# Designing a minibinder for the THEM6-like protein

The target is the THEM6-like protein of Ruditapes philippinarum.

Target sequence: MHGFSVGGEREGFLCLPTDTDFNLLLTERCLLRECDFALLKFWTENYVYDALSSRKAELLQSGRYTCFKYPIRVFEGFDIVTKISFIDEKSFYVTQSILRNADKCLCATVLSVHQIVGTKMSTLLGSKSTTLNKSEFENVVITFQEFHSDYFKQVKDSWKGV

Starting binder: SELDRLLDILFRFIFAVQALERRGDLEAAIRMYEAFLEASNRFLETGDLDEGERHFREALRRYAGPSAEEIYEEVSRRARRQVDLLN

Backbone model:
């Protein structure tokens, strides 16, 4: 098992007509499907699946939270940046940022929880798990602040006070 | 658990911001988001969940006005569901 990229891992996508609703906007279902593909690649390229398999363990997505602000239209390109925000005793907390290519707009963010089954996180990560020096509560608060800050910065920048 | 309680408070704050935004009250949504930052920063310093809960309720009453009770019930129900889904 080796370390994870600090700035996240970027994957490029294109909104196709089959991915859209009647208004030619990327559906939530199709966006989440692309997020799942980005996650599969992330787990594969970081050898997480290999480490789990060697311990006869599995990775199950237990929950997901999505924040949508701006649409992605048919034929628009977008990137999904996947990073691990927090790790606790049983789960990876992963954030994905969806960036529209033309203007770099943060259109959506996804927080997903991926539970390991069949082993413990300390066993899976070994000594690397000891690099988490902050309390679990501090990590959760910081993750929430970071997860929402880019989204609400865009809201605030688009709104001018009266 | 205390973690679940923390998550519940955090989600209620964020969902209240979203509810105000969807109702078109962007100024209230921004004020509520600023209250979220203040409360979460205070929690990083004190660890006090009771203070966090009070901060949420005070901010909602102040910025949601007559809609505060309706929004409180909506976001509390939504937050409990979201915490259950993350566990």

All structures and binding effects here come from computation, not measurement.

## S40F

Problem: Could S40F boost the binder's affinity for the target?

Solution: No, predicted binding falls sharply. Ser40, in the binder's second helix, hydrogen-bonds to target Gln145. With phenylalanine, no reliable complex emerges, probably because the ring is bulky and cannot make that bond. The starting binder remains the parent sequence.

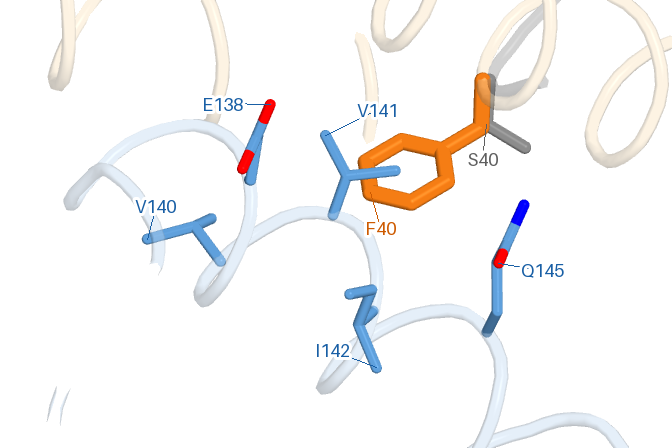
S40F overlaid on the parent's pose near Val141 and Gln145, with the old side chain gray, the new orange and target residues blue. Each close-up shows one of several predicted models, with close polar atoms joined by dashes; the description keeps to bonds found in a majority of the models.

## L44M

Problem: If the parent sequence acquires L44M, which way does binding move?

Solution: Upward, the prediction says. Both side chains rest against target Glu138, Val141 and Ile142 from the second helix. Flexible methionine may fit better, though the unchanged partners leave the cause uncertain. L44M is carried forward.

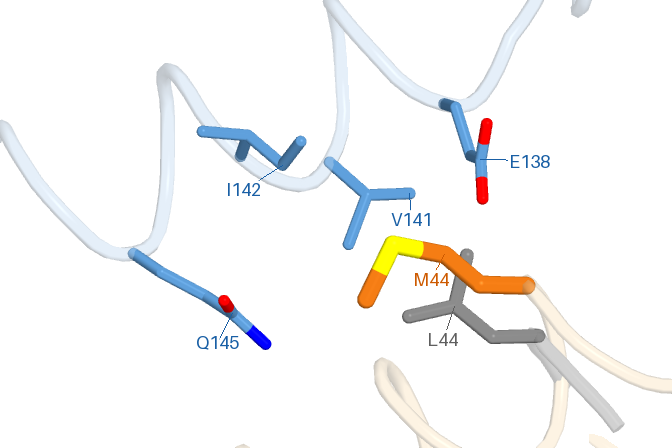
L44M beside target Glu138, Val141 and Ile142.

## L86F

Problem: Does L86F help or hurt?

Solution: It is predicted to help greatly. Leu86, in the fourth helix, lies on target strand residues Gly63, Arg64 and Val113. Phenylalanine keeps these and reaches Tyr65 and Leu111, suggesting that a broad nonpolar ring covers this surface better. L86F joins the parent sequence.

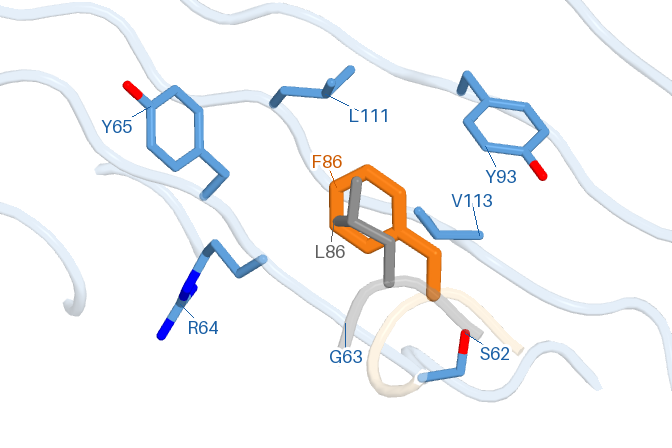
L86F with target Tyr65, Leu111 and Val113.

## L3D

Problem: Could L3D strengthen binding?

Solution: No, it likely weakens it severely. Leu3, in the first helix, nestles among target Asp88, Tyr93, Leu132, Phe137 and Val140. Aspartate gives up this largely hydrophobic packing and sits near target Glu136, where the two negative charges presumably repel. Leu3 stays.

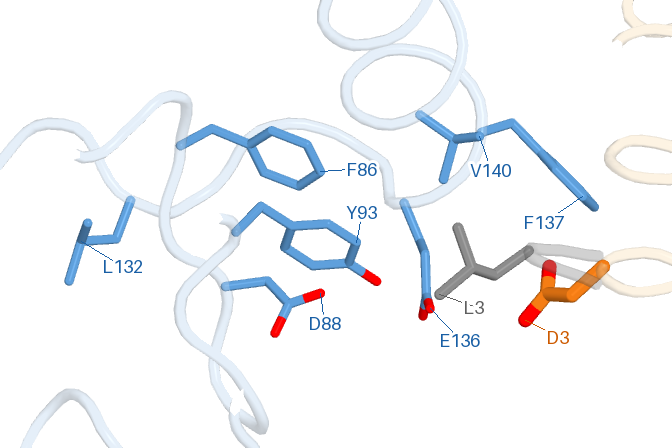
L3D near target Tyr93, Glu136 and Phe137.

## N87W

Problem: Where would N87W take binding?

Solution: Far downward, most likely. Asn87, the binder's last residue, hydrogen-bonds through its backbone to target Gln115. The tryptophan design has no dependable docking arrangement and is dropped. A backbone bond alone does not explain this, though the large ring may not fit.

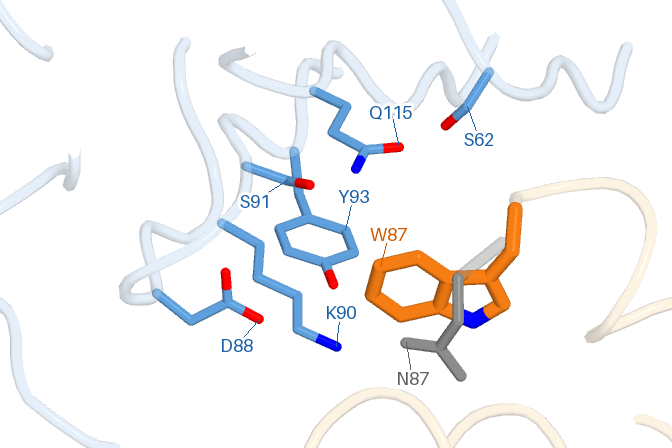
N87W near target Tyr93 and Gln115.

## Q18E

Problem: Is Q18E a help or a hindrance?

Solution: A help, by prediction. Gln18, in the first helix, only grazes target Tyr65 and Tyr151. Glutamate hydrogen-bonds to Tyr65 and His148 and leans against the histidine, while binder Glu21 gains a salt bridge to target Lys69. The carboxylate, a strong hydrogen-bond acceptor, seems well matched to these polar rings. Q18E is kept.

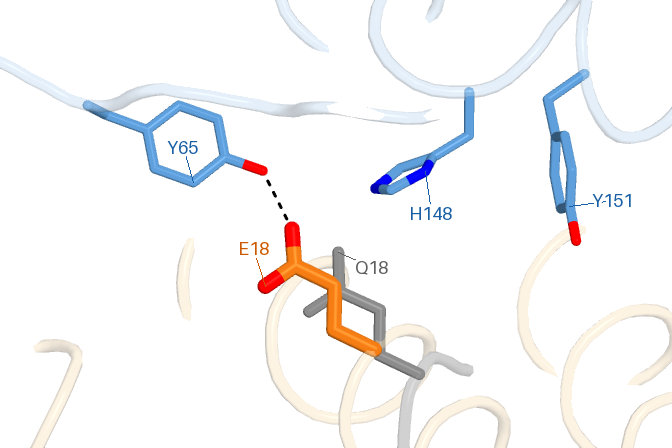
Q18E with target Tyr65, His148 and Tyr151.

## S40R

Problem: Could S40R raise affinity?

Solution: No, a steep drop is expected. Binder Ser40 hydrogen-bonds to target Gln145, whereas the arginine design finds no convincing placement. Arginine can donate hydrogen bonds, so size is the likelier obstacle, as with phenylalanine. Ser40 stays.

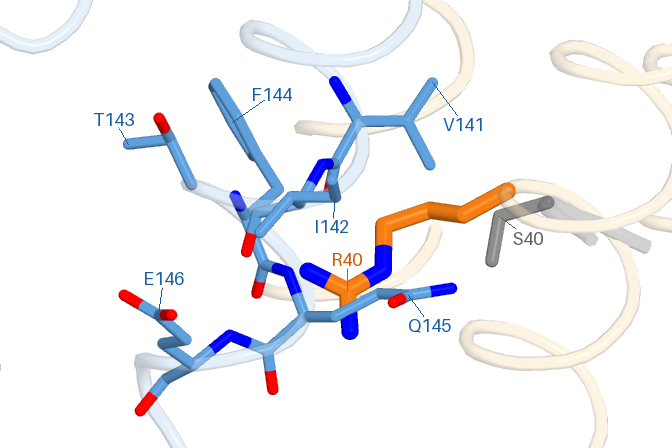
S40R overlaid on the parent's pose near target Val141 and Gln145.

## F86R

Problem: If the parent sequence takes on F86R, how does binding shift?

Solution: Sharply downward, most likely. Binder Phe86 covers target Gly63, Arg64, Leu111 and Val113, and its backbone bonds to Gln115. Arginine loses all this and merely brushes Ser62 and Tyr93. Together with the leucine result, this suggests that the site rewards nonpolar surface rather than size alone. Phe86 is retained.

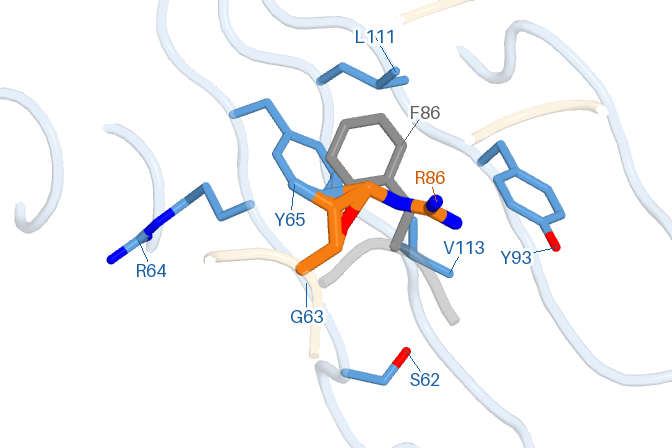
F86R near target Ser62, Leu111 and Val113.

## L85G

Problem: Does L85G help or hurt?

Solution: Neither, as modelled. Leu85, in the fourth helix, makes only glancing contact with target Ser62 and Gly63, and so does glycine. The side chain apparently contributes little to the interface. The parent sequence is unchanged.

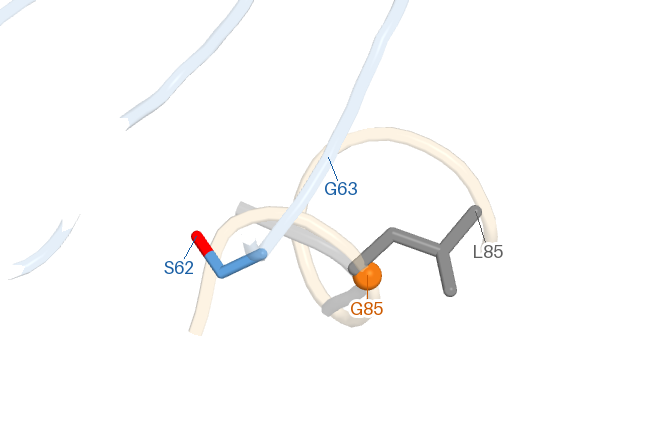
L85G beside target Ser62 and Gly63.

## L7Y

Problem: Could L7Y tighten binding?

Solution: No, it likely loosens it considerably. Leu7, in the first helix, touches target Phe144. Tyrosine keeps that contact, reaches Tyr93 and Val140, and hydrogen-bonds to Tyr93. However, binder Leu3 loses its hold on Asp88, Tyr93 and Val140, so the ring may gain its contacts by displacing a valuable neighbor. Leu7 stays.

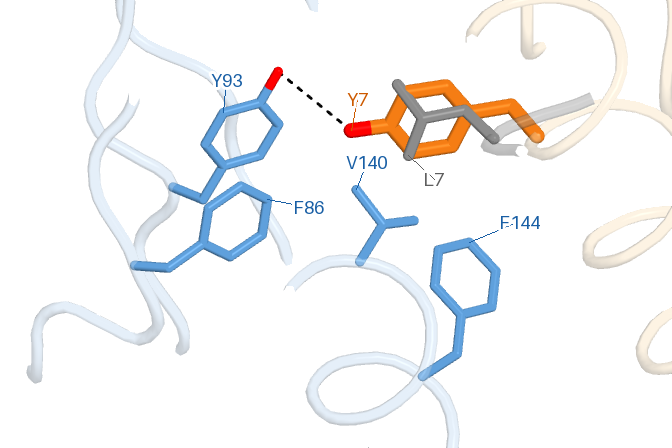
L7Y among target Tyr93, Val140 and Phe144.

## V17I

Problem: Which direction would binding move with V17I?

Solution: Probably nowhere; the prediction is about flat. Valine and isoleucine both meet target Phe152 from the first helix, and the extra carbon finds no new partner. The parent sequence keeps Val17.

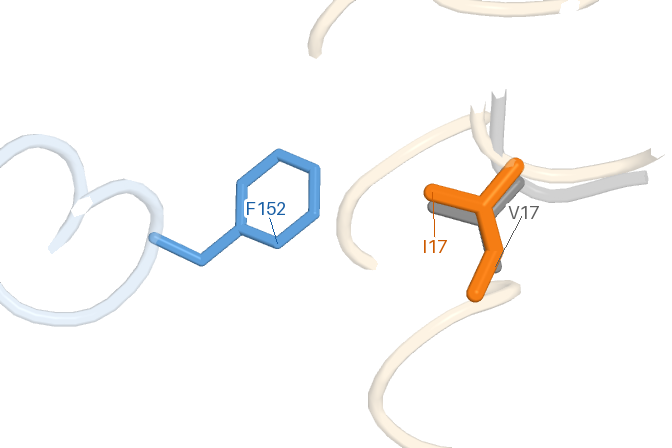
V17I next to target Phe152.

## F11Y

Problem: Does F11Y work for the binder or against it?

Solution: Strongly against it, in the prediction. Phe11, in the first helix, contacts target Tyr65 and Phe144. Tyrosine adds just a hydroxyl, yet the complex can no longer be modelled with confidence. That polar group may lack room or a bonding partner. Phe11 stays.

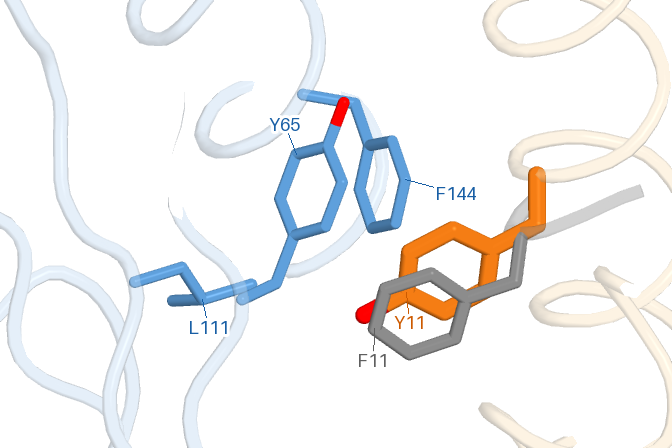
F11Y with target Tyr65, Leu111 and Phe144.

## F15V

Problem: Could F15V improve affinity?

Solution: No, the computed loss is large. Phe15, one helical turn past Phe11, also rests on target Tyr65. With valine, the binding arrangement becomes uncertain, perhaps because this short side chain cannot replace the contact between rings. The mutation is discarded.

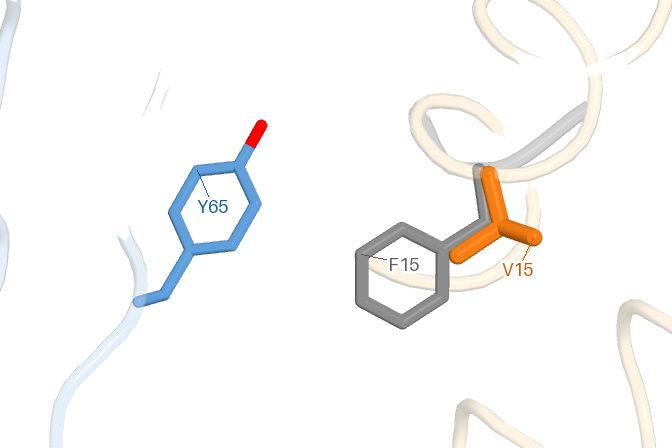
F15V overlaid on the parent's pose beside target Tyr65.

## L10Y

Problem: Suppose the parent sequence gains L10Y: where does binding go?

Solution: A long way down, most likely. Leu10, in the first helix, sits against target Val140 and Phe144. Tyrosine yields no trustworthy complex, plausibly because it is too large and polar for this hydrophobic spot. Leu10 remains.

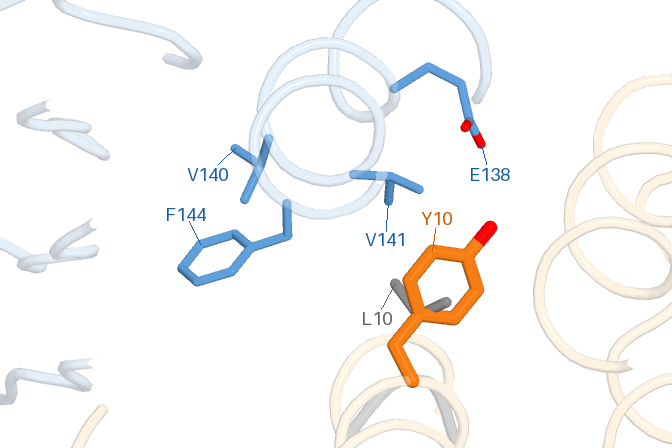
L10Y near target Val140 and Phe144.

## Q82R

Problem: Does Q82R help or hurt?

Solution: It is expected to hurt badly. Gln82, in the fourth helix, hydrogen-bonds to the backbone of target Arg64 and lies against Tyr65. The arginine design has no clear bound position. Its longer side chain may spoil the bond's geometry while bringing positive charge toward Arg64. Gln82 stays.

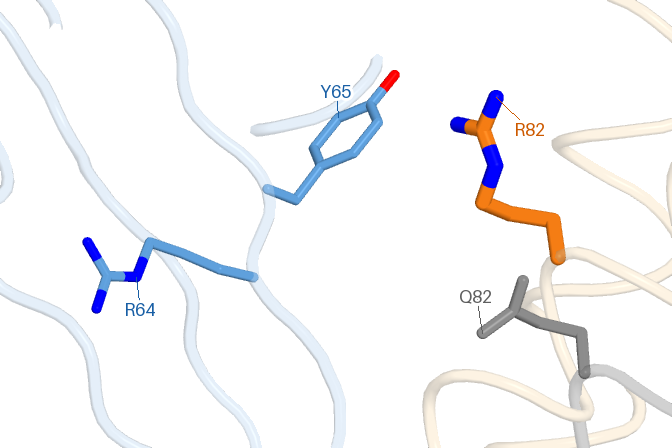
Q82R beside target Arg64 and Tyr65.

## M44E

Problem: Could M44E enhance binding?

Solution: No, it likely cuts it drastically. Binder Met44 presses against target Glu138 and Val141, while glutamate only skims Val141 and Gln145. Unlike leucine and methionine, it carries a negative charge, which probably suits neither the nonpolar valine nor Glu138. Met44 is retained.

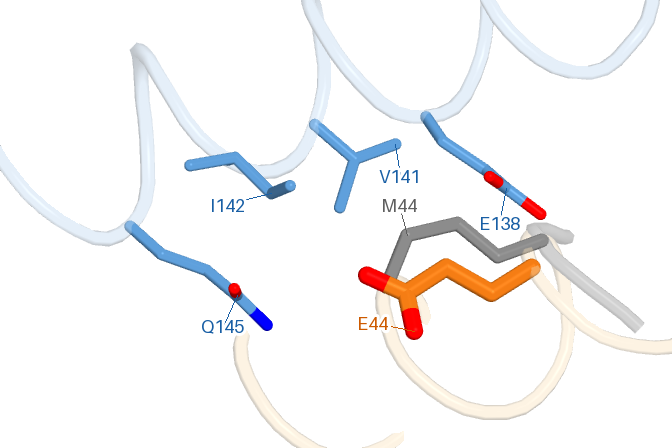
M44E near target Glu138, Val141 and Gln145.

## E21V

Problem: Which way would E21V push binding?

Solution: Downward, most likely. Glu21, in the first helix, forms a salt bridge with target Lys69 and a hydrogen bond with Tyr151. Valine touches Tyr151 and Val155 but makes neither bond, and binder Glu18 also loses its bond to Tyr65. The added packing apparently cannot repay these losses, so Glu21 stays.

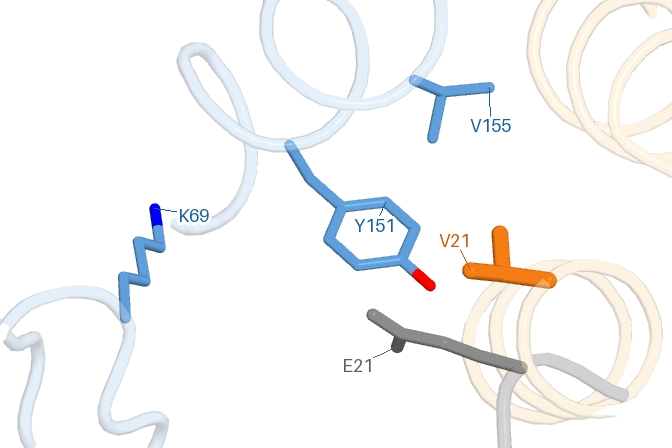
E21V with target Lys69, Tyr151 and Val155.

## The resulting binder

The best design carries Q18E+L44M+L86F. Its complex is modelled confidently, and its predicted binding is far better than that of the starting binder.

Final sequence: SELDRLLDILFRFIFAVEALERRGDLEAAIRMYEAFLEASNRFMETGDLDEGERHFREALRRYAGPSAEEIYEEVSRRARRQVDLFN

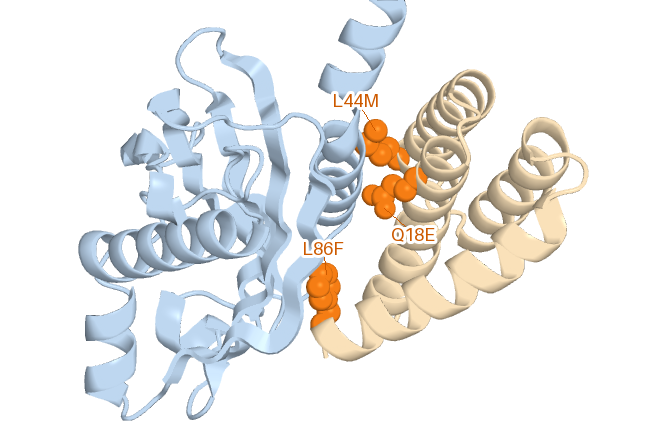
The final complex, with the target pale blue, the binder pale orange and the mutated side chains as orange spheres.

## What this target wants from a binder

The predictions favor closely fitted nonpolar side chains along the target helix that holds Phe137, Val140, Val141 and Phe144: leucine at binder positions 3, 7 and 10, and methionine at 44. On the target's strands, they favor phenylalanine at binder positions 11 and 15, against Tyr65, and at 86, over Leu111 and Val113.

The preferred polar residues are specific. Binder Glu18 bonds to target Tyr65 and His148, Glu21 to Lys69 and Tyr151, the small Ser40 to Gln145, and Gln82 to the Arg64 backbone. Binder positions 17 and 85 tolerate the one mutation tried at each. Binder Leu26, Ile30 and Tyr33 extend the interface across target Phe152 and Trp159, but their preferences are untested.

The predictions argue against aspartate at binder position 3, glutamate at 44, arginine at 82 or 86, and valine at 15 or 21. They also disfavor bulky replacements at 40 and 87, and tyrosine at 7, 10 or 11, even when it brings a new hydrogen bond.